Researcher: The site on ATP synthase subunit delta mixes greasy side chains with charged ones, so a binder has to cover the first without stranding the second.

The target sequence is: MSVTIVSKRYASALFDIVLASSAVDETEKELNEIKKVLKADQELNDFLVHPKITADKKKHLIAEAFKGVSTHVLHTMYLLIDRGRTNIFSEMTSEFVKLANRTKQIDDAIVYSVKPLSGAEIQSLSEVFAKKAGVTSLRVENVIDKDLIGGVKIRIGNRIYDGSVSGKLSRIERQLAGENR

The starting binder, 63 residues long, is: MSREERKRIFEIGYKIMKKNIDKVPEGDKVIKAILKFIFDKYFDIFEEFMPEEEFVKYYLILN

Computed backbone of the complex, before any changes:
Amino acid sequence: MSVTIVSKRYASALFDIVLASSAVDETEKELNEIKKVLKADQELNDFLVHPKITADKKKHLIAEAFKGVSTHVLHTMYLLIDRGRTNIFSEMTSEFVKLANRTKQIDDAIVYSVKPLSGAEIQSLSEVFAKKAGVTSLRVENVIDKDLIGGVKIRIGNRIYDGSVSGKLSRIERQLAGENR
Amino acid sequence: MSREERKRIFEIGYKIMKKNIDKVPEGDKVIKAILKFIFDKYFDIFEEFMPEEEFVKYYLILN
């Protein structure tokens, strides 16, 4: 089994666990810190991969060296030791960071409309505007705004995407101000 | 023990794990203790037959 495939599996498993407890950011920081220590300390690395050192001794050292890391991170390292896979830790961390970055790309959005939108309309807007906002996905709430002149208005974080009459005028004004470059 | 007997043990244990594992994060300490006992007793069997990502998840949930 390739190191990449195994690393993705361990990272995905850990990610799912810590996502459920809202500990993704903390876990990412801990993994990166451990990665830095392992990169800087060749003796520690040599100890962890040494075939004649028992798993119990490796686990004891890891628990002492990384006192204070979360239980899930510590137990992941224990499992890597038990499976003889400590060499995948760096790539597993990189795969975890990729997963964590994807979740940071989820924004909340409020869609203002004159009438309630269907689930299908909400899903379509979510996909289109996730791409426009440069995020992976949007969690969309539909709010009725009878004061809209027409169309829909979407707020994503601090940005407003306005498909109303007012929004078309603002777009024309920006085009006149300098888009000809 | 034969591979077929190990597979049969796996299928029974895996069914129990899948049915009950979601109760562990919800705080059911009795279920956690029971599932951990089963997981530890048949560790090598689960390691052999369980899909690896799922094995790692169950290990982390139960420890």

Modeller: Every structure and outcome here is computed, not measured. The binder's third helix lies across target Y10, A13, L14, I17 and L79, with the target's R9, R83, R85 and D16 around the edge.

Researcher: What happens with L to V at position 60 and N to L at position 63? Binder L60 touches target L14, I17, H75 and T76, and N63 makes a backbone hydrogen bond with H75.

Modeller: That design is inferior to the start by the score, and its placement is uncertain. Valine may be too short for this patch, though either replacement could be responsible.

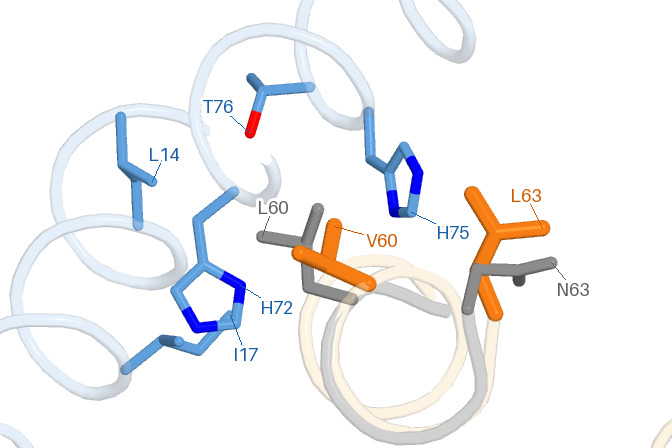
Replacements at binder positions 60 and 63 near target L14, I17 and H75, with old side chains gray, new ones orange and target residues blue. These views use one predicted model apiece and draw its polar contacts as dashes; only those that persist from model to model count as bonds in the text.

Researcher: And E to K at position 47 with E to W at position 52? Both glutamates form salt bridges with target R83, and E52 also pairs with R9 and R85.

Modeller: By the score it is inferior, with no dependable docking. Lysine near arginine and bulky tryptophan are both plausible culprits.

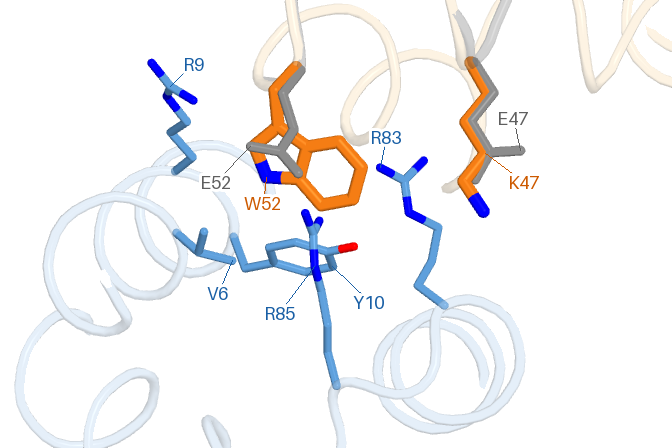
K47 and W52, overlaid on the earlier pose, near target R9, R83 and R85.

Researcher: What about E to Q at position 47 alone, where the glutamate pairs with target R83?

Modeller: The result is inferior by the score, and the arrangement is unclear. Glutamine keeps the size but drops the charge, so the charge probably matters.

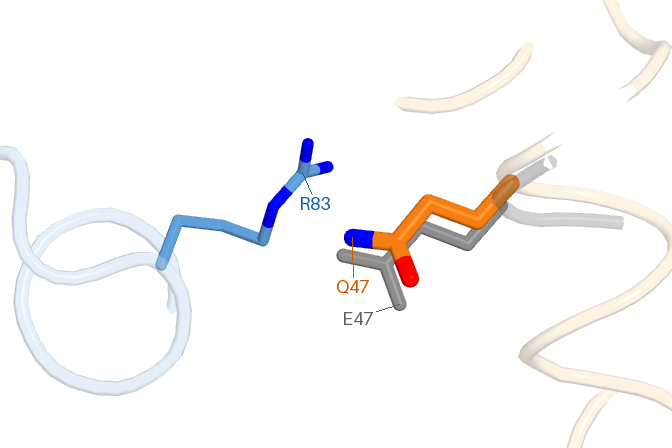
E to Q at position 47, beside target R83.

Researcher: Take E to D at position 53. That glutamate hydrogen-bonds to target S12, touches A13 and sits near the similarly charged D16.

Modeller: This is inferior by the score, without a trustworthy position on the target. Aspartate is one carbon shorter and may not reach S12.

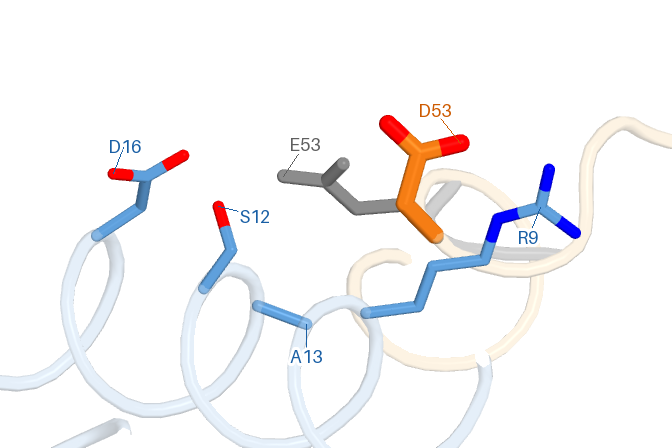
E to D at position 53, near target S12, A13 and D16.

Researcher: How about P to D at position 51, in a loop, and L to V at position 62, in the third helix? Neither old residue consistently touches the target.

Modeller: The pair is superior by the score and becomes the current lead. The new residues make no lasting contact either, so contacts do not explain the gain.

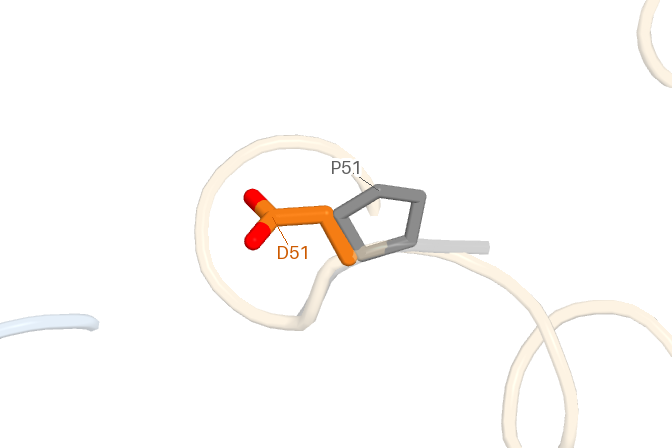
P to D at position 51, with no target residue close enough to draw.

Researcher: On that lead, what does L to P at position 60 do? The leucine rests against target L14, I17 and H75.

Modeller: It is far inferior by the score, and no reliable complex emerges. Proline lacks leucine's reach and a backbone hydrogen-bond donor, so it likely harms both packing and helix.

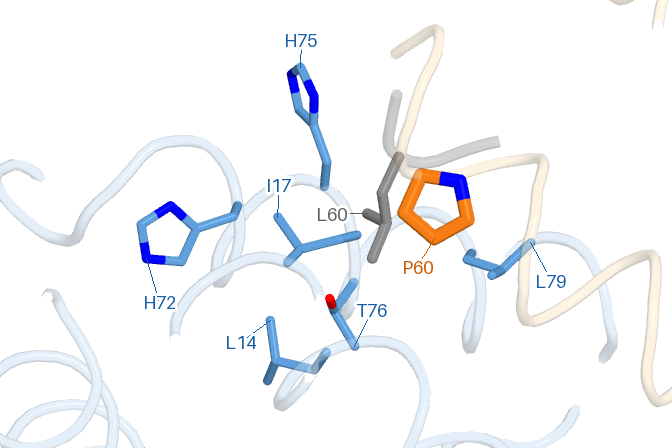
L to P at position 60, facing target L14, I17 and H75.

Researcher: Consider E to T at position 52, where the glutamate now bridges to target R9 and R85.

Modeller: Superior by the score, this becomes the current lead. T52 nestles against target R9 and Y10, while binder D44 gains a salt bridge with R83 and E47 one with R85. A compact residue seems to fit here, with other acids serving the arginines.

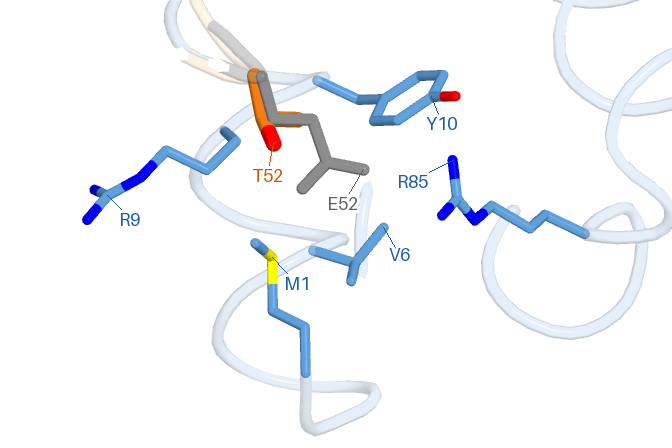
E to T at position 52, near target R9, Y10 and R85.

Researcher: And I to E at position 12, a first-helix residue with no regular target contact?

Modeller: The design is superior by the score and takes over as the current lead. E12 also stays off the target, leaving the cause unexplained.

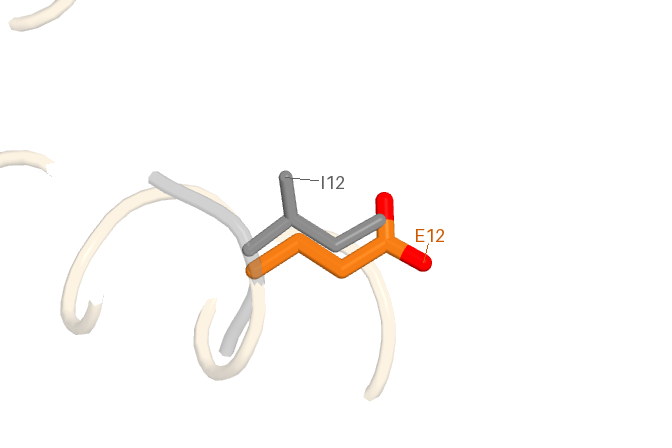
I to E at position 12, with no target residue within drawing range.

Researcher: What about V to F at position 56? The valine sits among target Y10, A13 and L79.

Modeller: By the score, phenylalanine is far inferior. It keeps those neighbors and adds T76, and binder Y59 gains a hydrogen bond to the H75 backbone, but binder L60 loses H75. The ring probably crowds a snug space and shifts the helix.

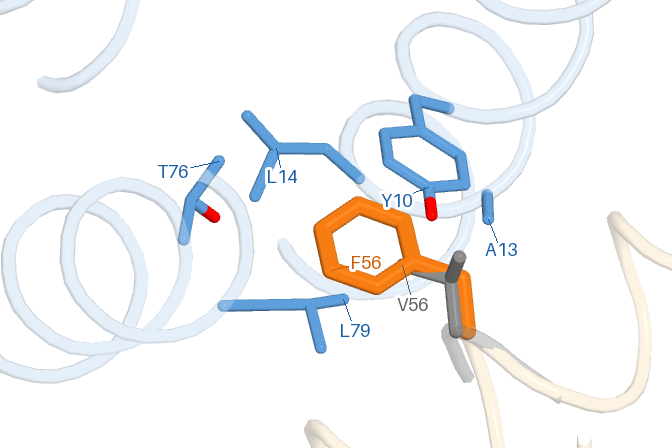
V to F at position 56, among target Y10, A13, T76 and L79.

Researcher: Take M to V at position 50, in the loop, with E to I at position 54, in the third helix. Neither has a persistent target contact.

Modeller: Together they are superior by the score, and both enter the current lead. Neither engages the target, but binder D51 gains a salt bridge with R9 and binder F55 meets R83. D44 loses its bridge to R83, and E47 its packing there. The effect looks indirect and cannot be assigned to either replacement.

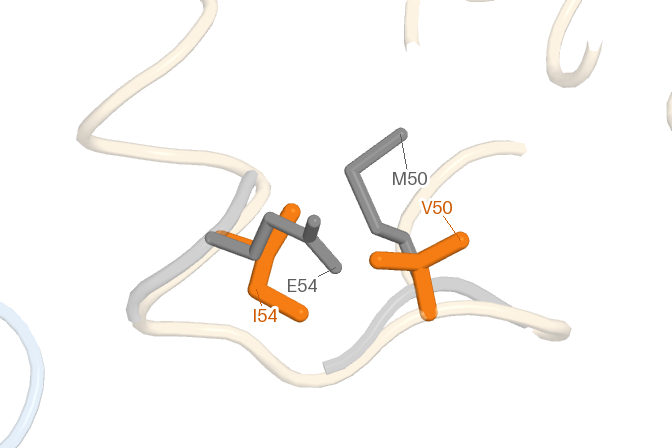
V50 and I54 and the residues they replace, with no target residue near enough to show.

Researcher: How does V to E at position 56 fare, where valine touches target Y10, A13 and L79?

Modeller: It is far inferior by the score, with an unresolved binding mode. Burying a charge among these largely nonpolar neighbors is probably costly.

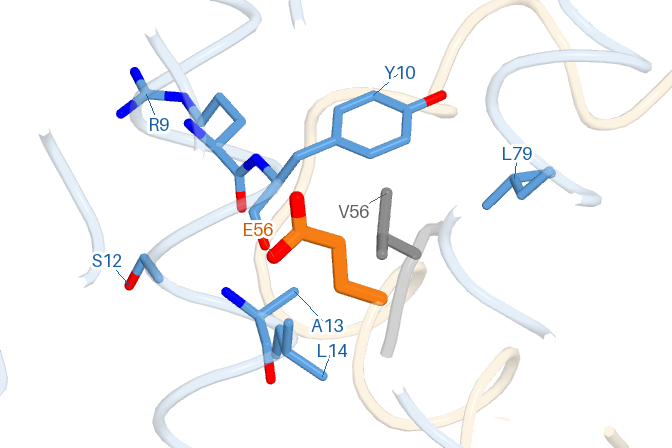
E56, overlaid on the earlier pose, near target Y10, A13 and L79.

Researcher: And F to L at position 43? In the current lead, this second-helix ring lies against target L79, D82 and R83.

Modeller: Leucine proves far inferior by the score. It only grazes R83, suggesting that the broad ring is needed to span this surface.

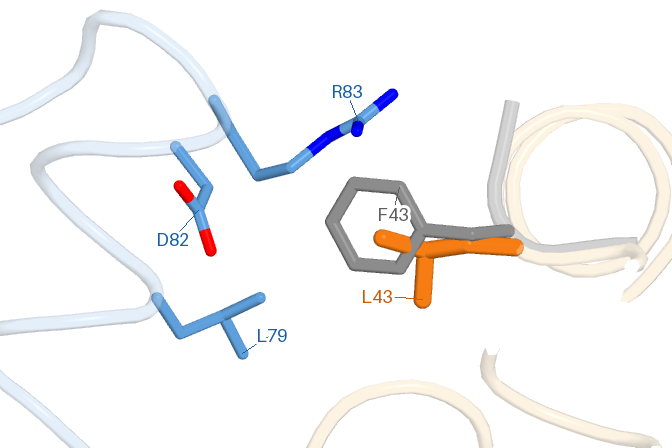
F to L at position 43, beside target L79, D82 and R83.

Researcher: What about F to E at position 55, whose ring contacts target L79 and R83?

Modeller: That design is far inferior by the score. E55 forms a salt bridge with R83 but gives up L79, and binder E53 stops packing against S12. The ion pair apparently cannot repay the lost nonpolar contact.

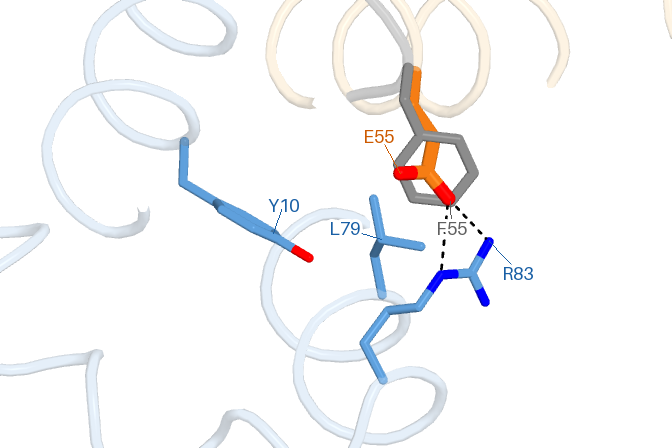
F to E at position 55, near target L79 and R83.

Researcher: Consider E to Y at position 47, where glutamate pairs with target R83 and R85.

Modeller: Tyrosine is far inferior by the score, and the docking is doubtful. Like lysine and glutamine, it removes the negative charge these arginines seem to favor.

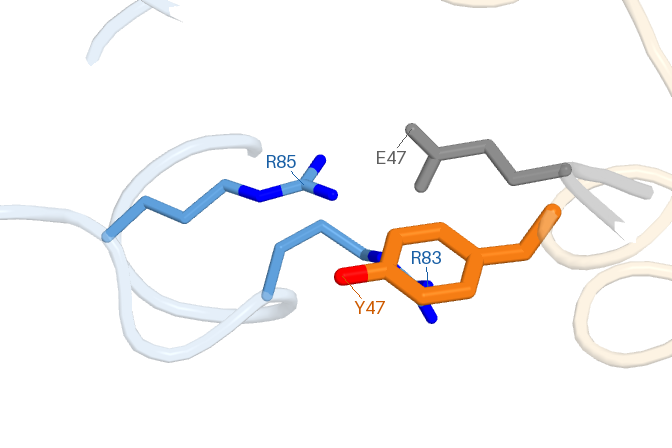
Y47, overlaid on the earlier pose, beside target R83 and R85.

Researcher: And Y to M at position 59 with N to Q at position 63? The tyrosine leans on target H75 and L79, while the asparagine just brushes H75.

Modeller: By the score the combination is far inferior, with no convincing placement. Losing the ring is the likelier cause, but neither replacement is isolated.

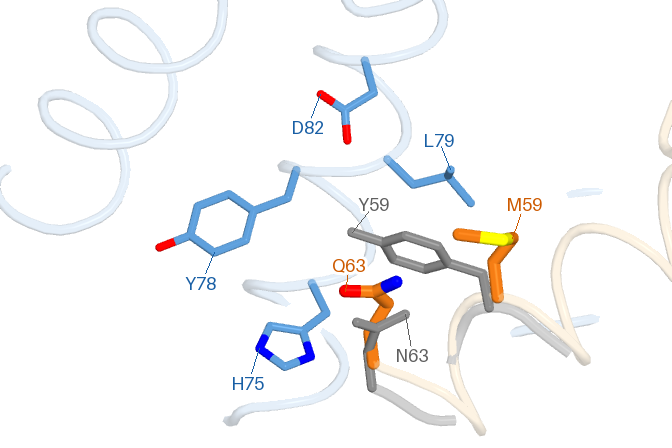
Replacements at positions 59 and 63, near target H75 and L79.

Researcher: How about E to V at position 53 with V to W at position 56? E53 touches target R9, S12 and A13, hydrogen-bonding to S12, and V56 meets Y10, A13 and L79.

Modeller: The outcome is far inferior by the score, and the complex is poorly defined. Valine cannot make that hydrogen bond and tryptophan may overfill the space, so either could contribute.

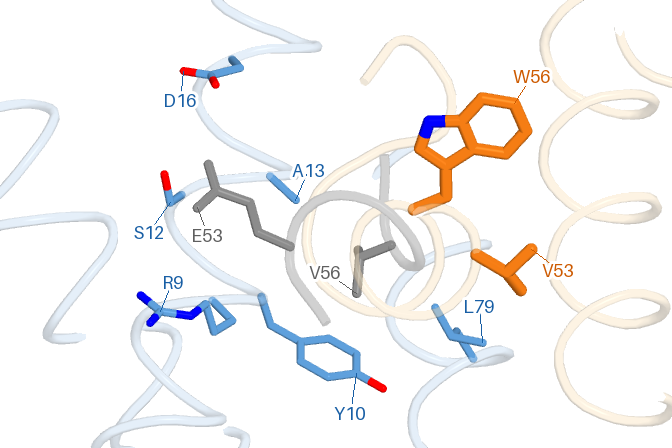
V53 and W56, overlaid on the earlier pose, near target Y10, S12, A13 and L79.

Researcher: What does I to A at position 61 do? The isoleucine touches target I17.

Modeller: Alanine is far inferior by the score. It has no sustained target contact, presumably being too short to cover I17.

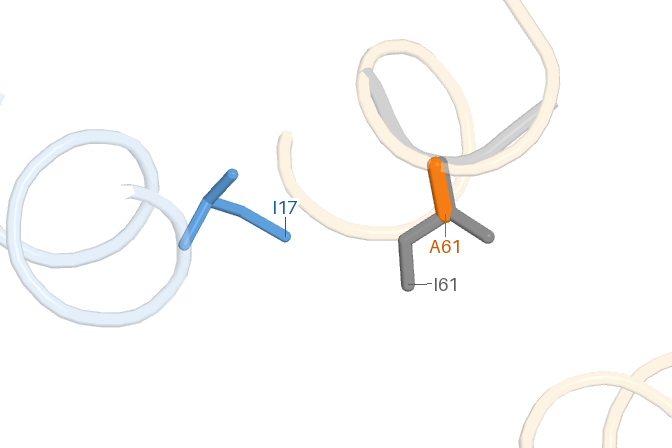
I to A at position 61, beside target I17.

Researcher: Which design is best overall?

Modeller: The current lead, carrying E12, V50, D51, T52, I54 and V62. It is far superior to the start by the score, and its interface is confidently predicted.

Its sequence is: MSREERKRIFEEGYKIMKKNIDKVPEGDKVIKAILKFIFDKYFDIFEEFVDTEIFVKYYLIVN

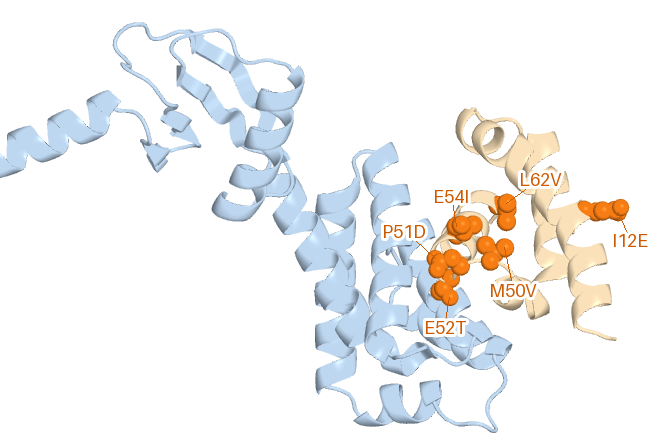
The final complex, with the target pale blue, the binder pale orange and side chains that differ from the start as orange spheres.

Researcher: What does this target want from a binder?

Modeller: The predictions favor a closely fitted nonpolar core. That means small V56 against target Y10, A13 and L79, and the longer L60 and I61 over the I17 end. Aromatic F43 and F55 cover target L79 and R83, and Y59 probably helps at H75.

Around that core, they favor an acid at binder position 47 for target R83 and R85, a full-length glutamate at 53 for S12, and compact threonine at 52. Binder D51 and K57 also pair with target R9 and D16, though their separate value is untested.

They disfavor bulk or charge at 56, proline at 60, smaller side chains at 43 or 61, losing the charge at 47, and trading the ring at 55 for a salt bridge.